# Fitting a minibinder to a GreA/GreB domain-containing protein

A single tryptophan stood out among the small, aliphatic and polar residues of this largely helical binding site. The target was a bacterial transcription elongation factor GreA/GreB C-terminal domain-containing protein, and the binder was a 77-residue minibinder. All structures and binding changes described here were computed, and none was observed in an experiment.

Target sequence: MGYFLEKDMAVLEARIQETIEKLRKVGTELRTAVTQSSETWHDNFGFENAQQQARLLGQRLQDLEHIRKNATIIPLPKNVITVAIGHTVTVRDLETNSIQTFQIGSHITFTKNTISYASPLGALFLGKGIGQQIKGMIGSKEREFKVIEIW

Starting binder: NSSSSSSEKEQEVYAILIIFIFMIAGADINEEEAKKILKEARKQFKKYGVPEDKIESLIEILKKTFEADKAAKKAAQ

Backbone model:
């Protein structure tokens, strides 16, 4: 099960439709050859290429539809007290003193500067408040951050 | 198609089925064109070595796709 903001669910649906349209194009390209001949189509290379494409696109479609089936749509958060899915957070990396800003996004994310709530980094910040310092392992290093702002 | 850990052969059979589903779904084809598509589908399943009884069930899926699509077009008019 994965949590999705409505905007990210719309992108997932668009990816499903894109995959369907690619499959439809494969079918359309072959349909003319099959229906316009007075006998069964004999071009094995054209069909084998379509079969390879359909295998890849079909698997992608199955994977995307599985994700959609198990997705739970959640609303945008209504306050900025603690970090929730959909918030933008500004954090200070206490080792480097650098400032980073990113959105805590859906189970699968589609936009730049967005990290999944389920990622190691995203999971560190869920439920944290402004001013809170958080330690966590990112890769092989222990990192420490401070939440500066929640939007 | 939702079988867990499908064999590669089973996945290839579904790839073939998907091609023919998309040849039919949403297409402006008549009964004669549909017959040609079903004949080609049977040829491809047989060439790939699908058992005859399974071929018949796969062809029924394609026939239902055509009938559903035909019904949808009639309802839209």
């Amino acid at each position: 099960m994965g949590y999705f903001l409505e905007k990210d669910m719309a992108v997932l649906e668009a990816r499903i439709q894109e995959t369907i349209e690619k499959l439809r194009k494969v079918g359309t390209e072959l349909r003319t050859a099959v229906t316009q001949s007075s006998e069964t189509w004999h071009d094995n290379f054209g069909f084998e290429n379509a079969q390879q494409q359909a295998r890849l696109l079909g698997q992608r479609l199955q994977d995307l539809e599985h994700i959609r089936k198990n997705a739970t749509i959640i609303p945008l958060p209504k306050n900025v007290i603690t970090v929730a899915i959909g918030h933008t957070v500004t954090v200070r990396d206490l080792e480097t003193n650098s400032i980073q800003t990113f959105q805590i996004g859906s189970h699968i994310t589609f936009t730049k500067n967005t990290i999944s709530y389920a990622s190691p980094l995203g999971a560190l910040f869920l439920g944290k408040g402004i001013g809170q310092q958080i330690k966590g392992m990112i890769g092989s290093k222990e990192r420490e951050f401070k939440v500066i702002e929640i939007w | 198609n939702s079988s867990s850990s499908s064999s590669e052969k089973e996945q290839e059979v579904y790839a073939i089925l998907i091609i023919f589903i998309f040849m039919i779904a949403g297409a402006d084809i008549n009964e004669e064109e549909a017959k040609k598509i079903l004949k080609e589908a049977r040829k491809q399943f047989k060439k790939y070595g699908v058992p005859e009884d399974k071929i018949e069930s796969l062809i029924e899926i394609l026939k239902k796709t055509f009938e559903a699509d035909k019904a949808a077009k009639k309802a839209a008019q």

The binder's first helix lay along target residues including L23, G27, A54 and R55. A loop covered target R31, and the second helix reached target V34, T35 and F47, near the tryptophan, W41. Each candidate was compared with the working design, the best one up to that point.

## E40I

Probably, E40I left the binder holding the target less tightly, according to the prediction. In the second helix, glutamate had rested against target V34, and isoleucine reached W41 as well. That nonpolar pairing looked reasonable, but the first helix lost contacts with target Q51 and A54, which may have outweighed it. The substitution was dropped.

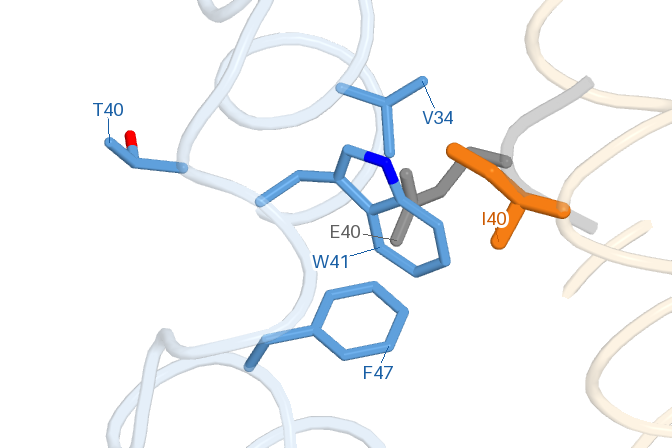
E40I near target V34, W41 and F47, with the old side chain gray, the new one orange and target residues blue. In every panel, a dashed line is a polar contact in that particular model; only those that persist from model to model count as bonds in the text.

## E33T

In this binder, E33T reduced predicted binding and was not kept. Threonine still touched target T35, but binder K36 and I37 no longer packed against it. A short, β-branched residue may have supported this part of the second helix less well.

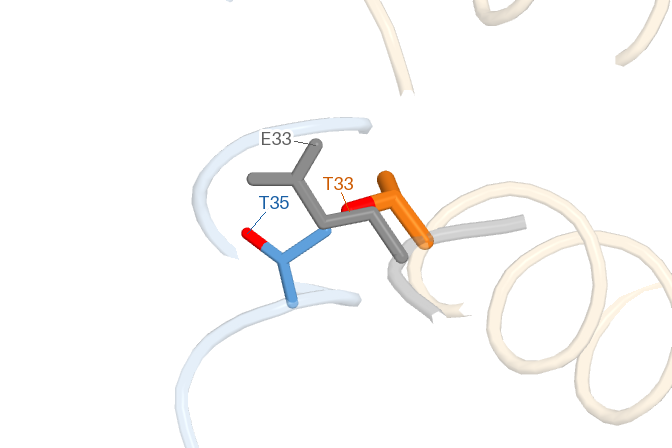
E33T beside target T35.

## K36V

With K36V, the computed affinity fell, and the starting design stood. The second-helix lysine had lain against target T35 and hydrogen-bonded to its backbone, whereas valine met only V34. Losing that bond plausibly mattered, although first-helix contacts with target Q51 and A54 also disappeared.

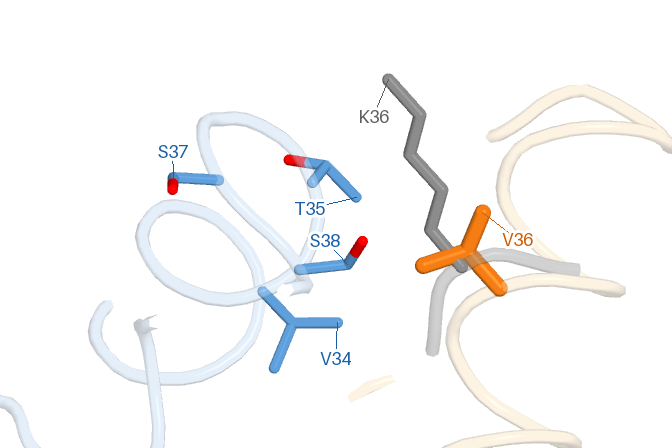
K36V near target V34, T35, S37 and S38.

## Q11A+M23A+E33Q+Q44M

Here is what Q11A+M23A+E33Q+Q44M did: it raised the predicted affinity, and the candidate became the working design. In the first helix, A11 settled against target Q62, where glutamine had only grazed R55 and Q59. Binder A23 gave up methionine's contacts with target L30 and V34 but kept G27 and a backbone hydrogen bond to R31. In the second helix, Q33 stayed on target T35, while M44 extended glutamine's F47 contact to A50 and Q51.

The pose shifted, bringing binder I19 onto target L23 and V26 and letting binder S7 hydrogen-bond to Q62. Smaller residues may have allowed closer seating, but no substitution could be credited individually.

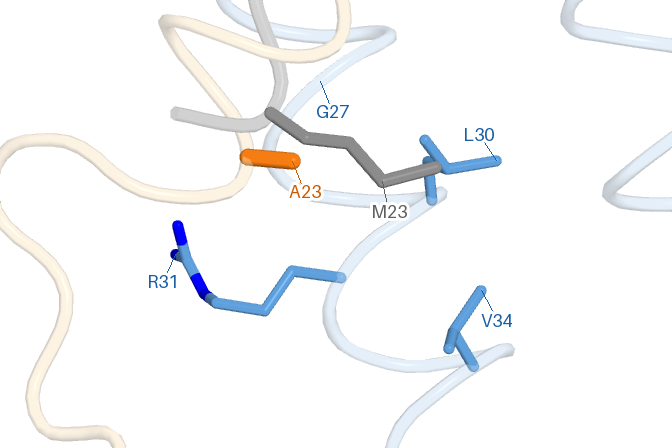
M23A near target G27, L30, R31 and V34.

## E12Q+I18T+A23L+M44V

Introduced into the binder, E12Q+I18T+A23L+M44V severely compromised the predicted affinity and was discarded. No reliable pose emerged, so only the old contacts offered clues. Binder E12 lost the charge behind its salt bridge to target R55, and position 18 became polar beside target L23. Leucine added bulk opposite target G27, and valine shortened the side chain that had spanned F47, A50 and Q51.

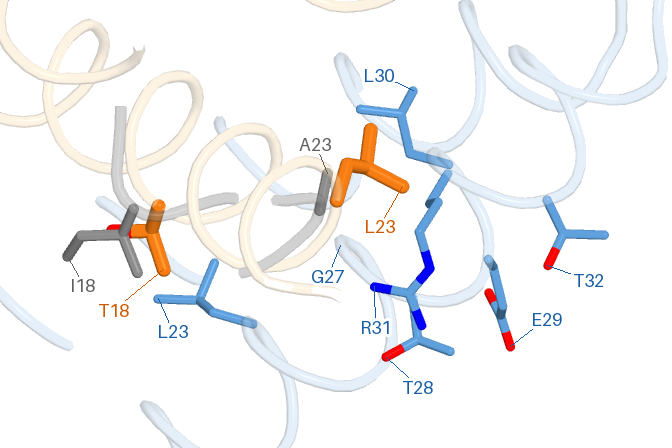
A23L and I18T laid onto the earlier pose, near target L23, G27 and R31.

## S7D+E40D+M44F+K47R

Variant S7D+E40D+M44F+K47R was predicted to be strongly affinity-lowering and was set aside. Binder D7 lost serine's hydrogen bond to target Q62, and the shorter D40 hardly reached V34. Binder F44 kept target F47 and Q51 but missed A50, while R47 lost lysine's hydrogen bond to Q51. The salt bridge to target R55 also broke, so the damage was too widespread to assign.

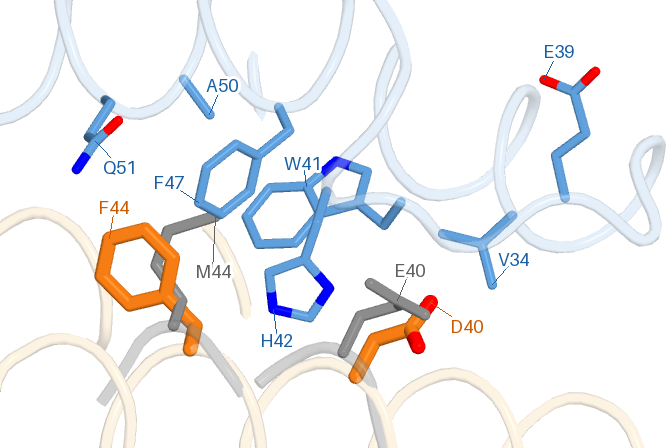
M44F and E40D near target V34, W41, F47, A50 and Q51.

## I37L

Probably, I37L left the modelled binding about as tight as before. Both isomers packed from the second helix against target R31, V34 and T35, suggesting that size and hydrophobicity mattered more than branching. The working design retained isoleucine.

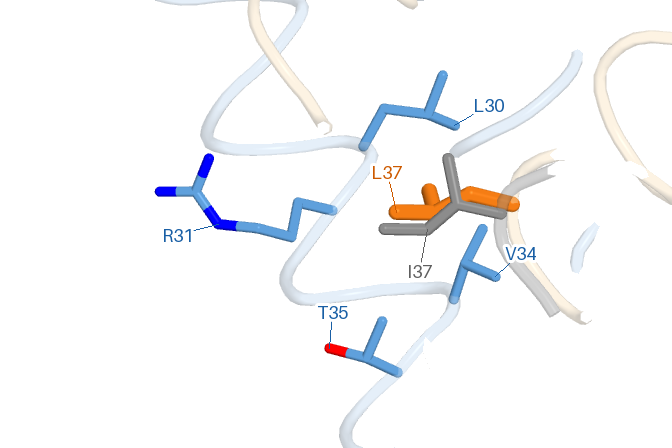
I37L among target L30, R31, V34 and T35.

## A23D+A25L+K43L+M44A

In this binder, A23D+A25L+K43L+M44A sharply reduced predicted binding and was rejected. The complex could not be placed with confidence. Judging from the earlier pose, aspartate put a charge against target G27, and alanine removed methionine's reach across F47, A50 and Q51. Binder A25 in the loop and K43 in the second helix had made little contact, but their replacements could have contributed too.

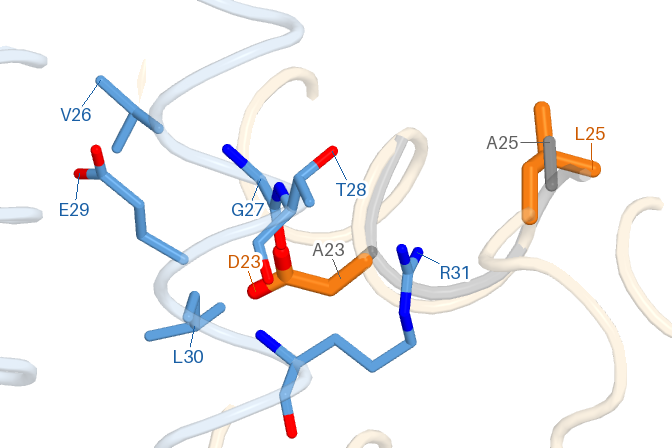
A23D and A25L laid onto the earlier pose, near target G27, T28 and R31.

## K39H

With K39H, the predicted affinity stayed roughly where it was. Neither side chain at this second-helix position engaged the target consistently, which likely explained the indifference. Lysine remained.

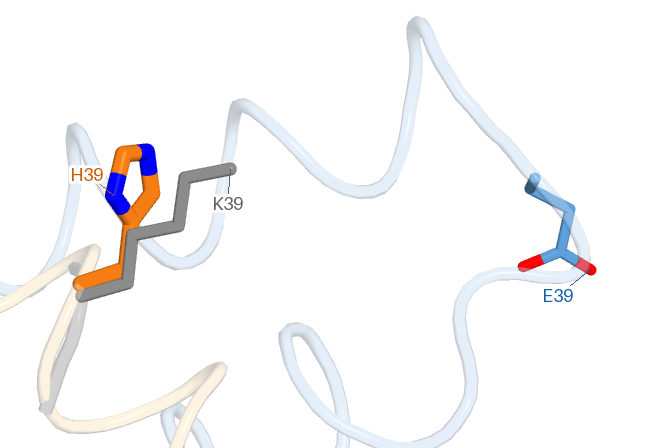
K39H with target E39.

## A27G

The computed effect of A27G was to keep affinity essentially unchanged. The binder's loop lost most of alanine's contact with target R31, but the backbone of binder A25 gained a hydrogen bond to that arginine, perhaps compensating. Glycine was not adopted.

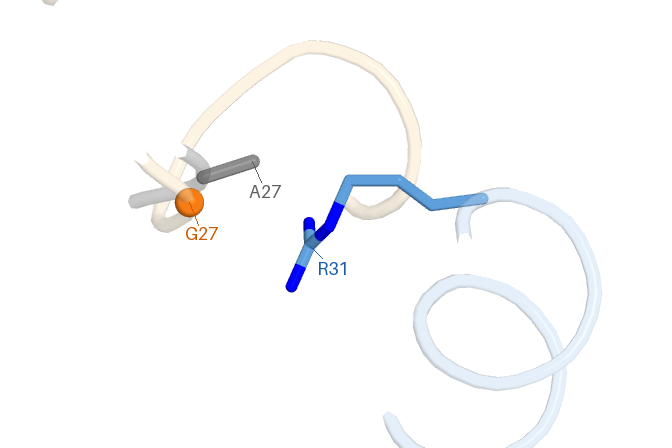
A27G beside target R31.

## Y48A

Introduced into the working design, Y48A improved the predicted affinity and was carried forward. The second-helix tyrosine had leaned on target Q51, which alanine scarcely reached. Binder E40 gained a hydrogen bond to target W41 and binder E12 gained contact with A54, although binder K47 lost its bond to Q51 and A23 its packing on R31. Removing the ring may have let the helices settle more comfortably: a side chain can touch the target without helping.

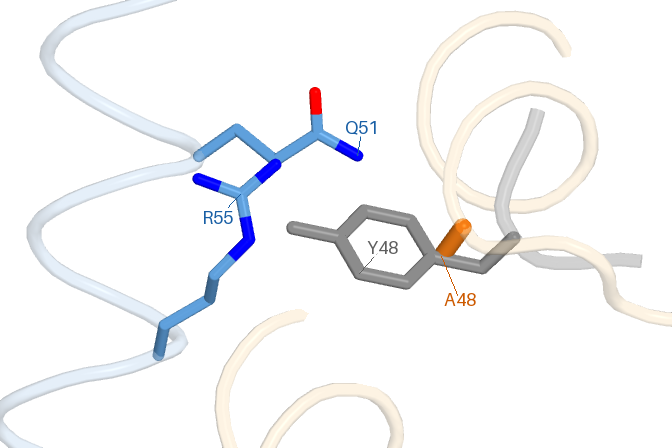
Y48A near target Q51 and R55.

## Y14N+A15S+F22D+I37Y

Variant Y14N+A15S+F22D+I37Y was predicted to lower affinity greatly and was abandoned. In the first helix, N14 lost tyrosine's contact with target L61, and S15 placed a hydroxyl near target L23 and A54. Binder D22 traded phenylalanine's I20 contact for hydrogen bonds to target T28. In the second helix, Y37 bonded to the target R31 backbone but left T35. The new polar bonds apparently could not repay the lost nonpolar packing.

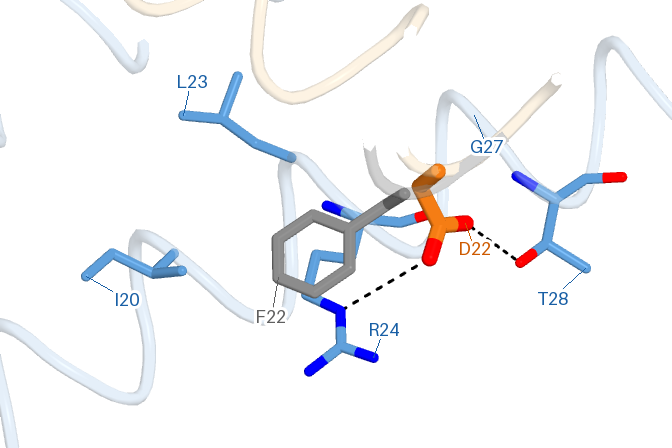
F22D near target I20, L23, R24, G27 and T28.

## E40I in the updated working design

Probably, E40I now left predicted binding about as tight as it had been. Isoleucine packed against target L30 and W41, giving up glutamate's V34 contact and its hydrogen bond to W41. Unlike the earlier attempt, it cost no first-helix contacts, suggesting that its effect depended on the surrounding design. Glutamate stayed.

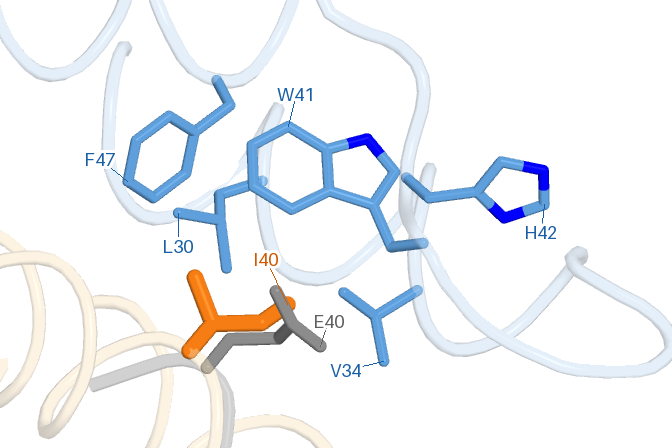
E40I near target L30, V34, W41 and F47.

## A23N

In this binder, A23N reduced the modelled binding and was not retained. Alanine had rested on target G27, and asparagine added hydrogen bonds to the backbone of G27 and T28. However, binder F22 lost its backbone bond to target R31, and binder E40 its bond to W41. Burying an amide in this close approach probably cost more than its bonds returned.

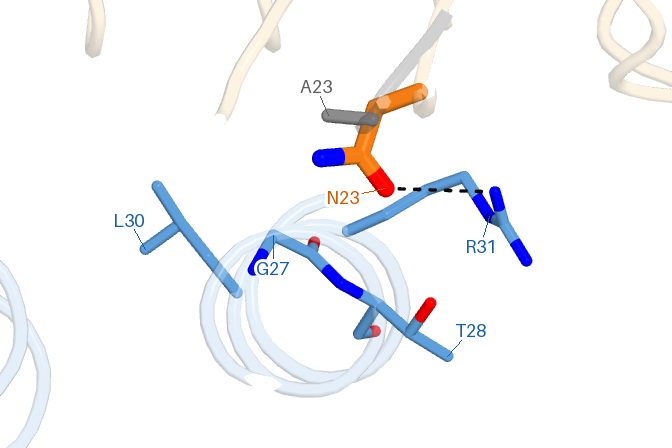
A23N near target G27, T28, L30 and R31.

## F20M+F22V+I29V+Q33N

With F20M+F22V+I29V+Q33N, the expected affinity held about level, so the working design was unchanged. Binder M20 kept target L30 and added F47, while V22 left target I20 for G27 and T28. Binder V29 stayed on target R31, and N33 touched V34 as well as T35. Binder D28 gained a salt bridge to R31 as other contacts with that arginine vanished, so gains and losses may have cancelled.

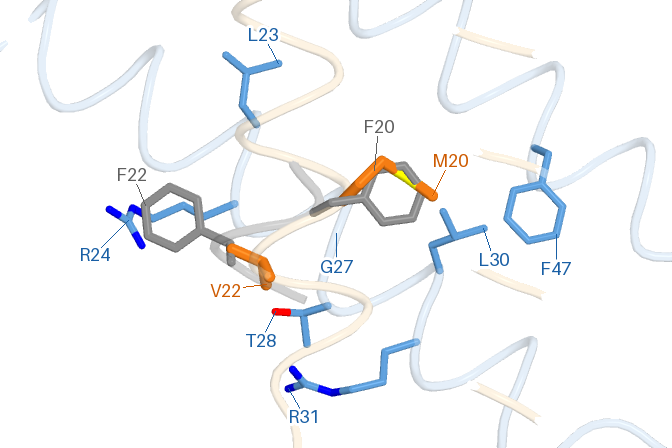
F22V and F20M near target R24, G27, T28, L30 and F47.

## I18L

What I18L did in the prediction was leave affinity much the same. Leucine only brushed target L23, against which the first-helix isoleucine had packed, but binder F22 took up contact there and perhaps filled the gap. Isoleucine was kept.

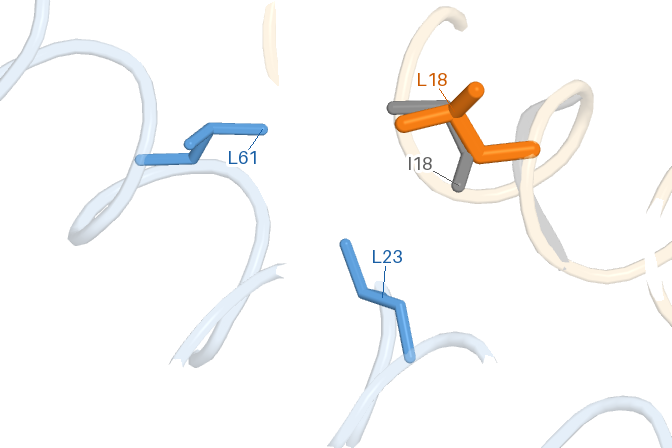
I18L near target L23 and L61.

## S7A+A11L+F22L+K47A

Introduced together, S7A+A11L+F22L+K47A compromised the predicted affinity and were not adopted. Binder A7 lost serine's hydrogen bonds to target Q62, and the bulkier L11 exchanged target G58 for Q59. Binder L22 touched target L23 and R24 but not I20, and A47 largely withdrew from target F47. Any of these changes could have contributed.

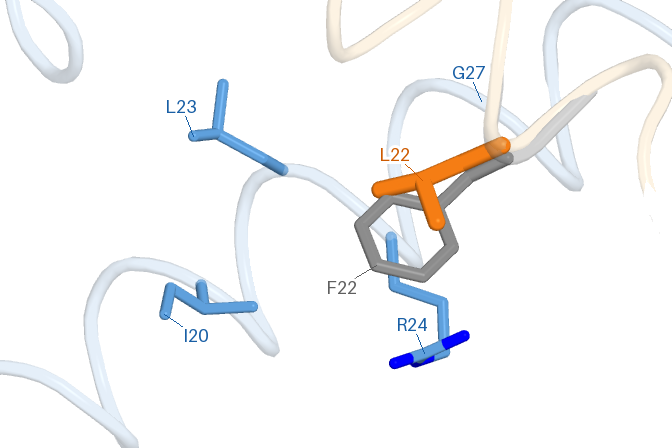
F22L near target I20, L23, R24 and G27.

## The resulting design

The best design overall carried Q11A+M23A+E33Q+Q44M+Y48A. It was predicted to bind far better than the starting design, with a confidently modelled interface.

Final binder: NSSSSSSEKEAEVYAILIIFIFAIAGADINEEQAKKILKEARKMFKKAGVPEDKIESLIEILKKTFEADKAAKKAAQ

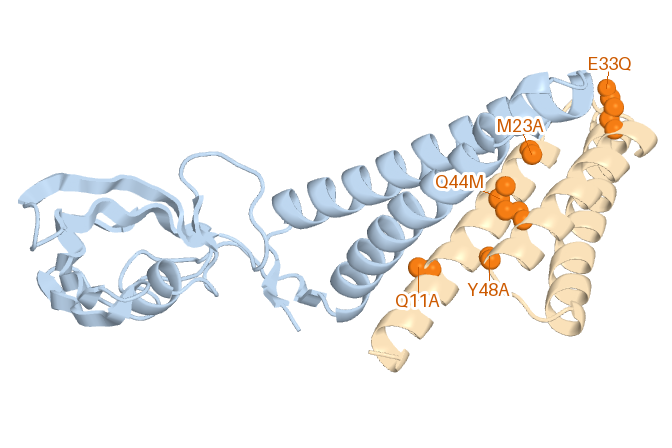
The whole final complex, with the target pale blue, the binder pale orange and side chains that differ from the start as orange spheres.

## What the target wanted

The predictions favored a first helix that approached closely, with alanine at binder positions 11 and 23 opposite target G58 and G27. Hydrophobic binder residues Y14, I18, I19, F20 and F22 covered target L61, L23, V26, L30 and I20. On the second helix, they favored an aliphatic residue at 37 against target R31, V34 and T35, and flexible methionine at 44 across F47, A50 and Q51. Alanine was preferred to tyrosine at binder position 48.

The favored polar contacts joined binder S7 to target Q62, E12 to R55, and the backbone at binder positions 22 and 23 to R31. Glutamate at binder position 40 bonded to target W41, though isoleucine served comparably in the final setting.

The predictions argued against asparagine at binder position 23 and, in the starting design, threonine at 33 and valine at 36. Less certainly, because these changes came in groups, they discouraged leucine or aspartate at 23, replacing M44, and making the first helix's nonpolar face polar.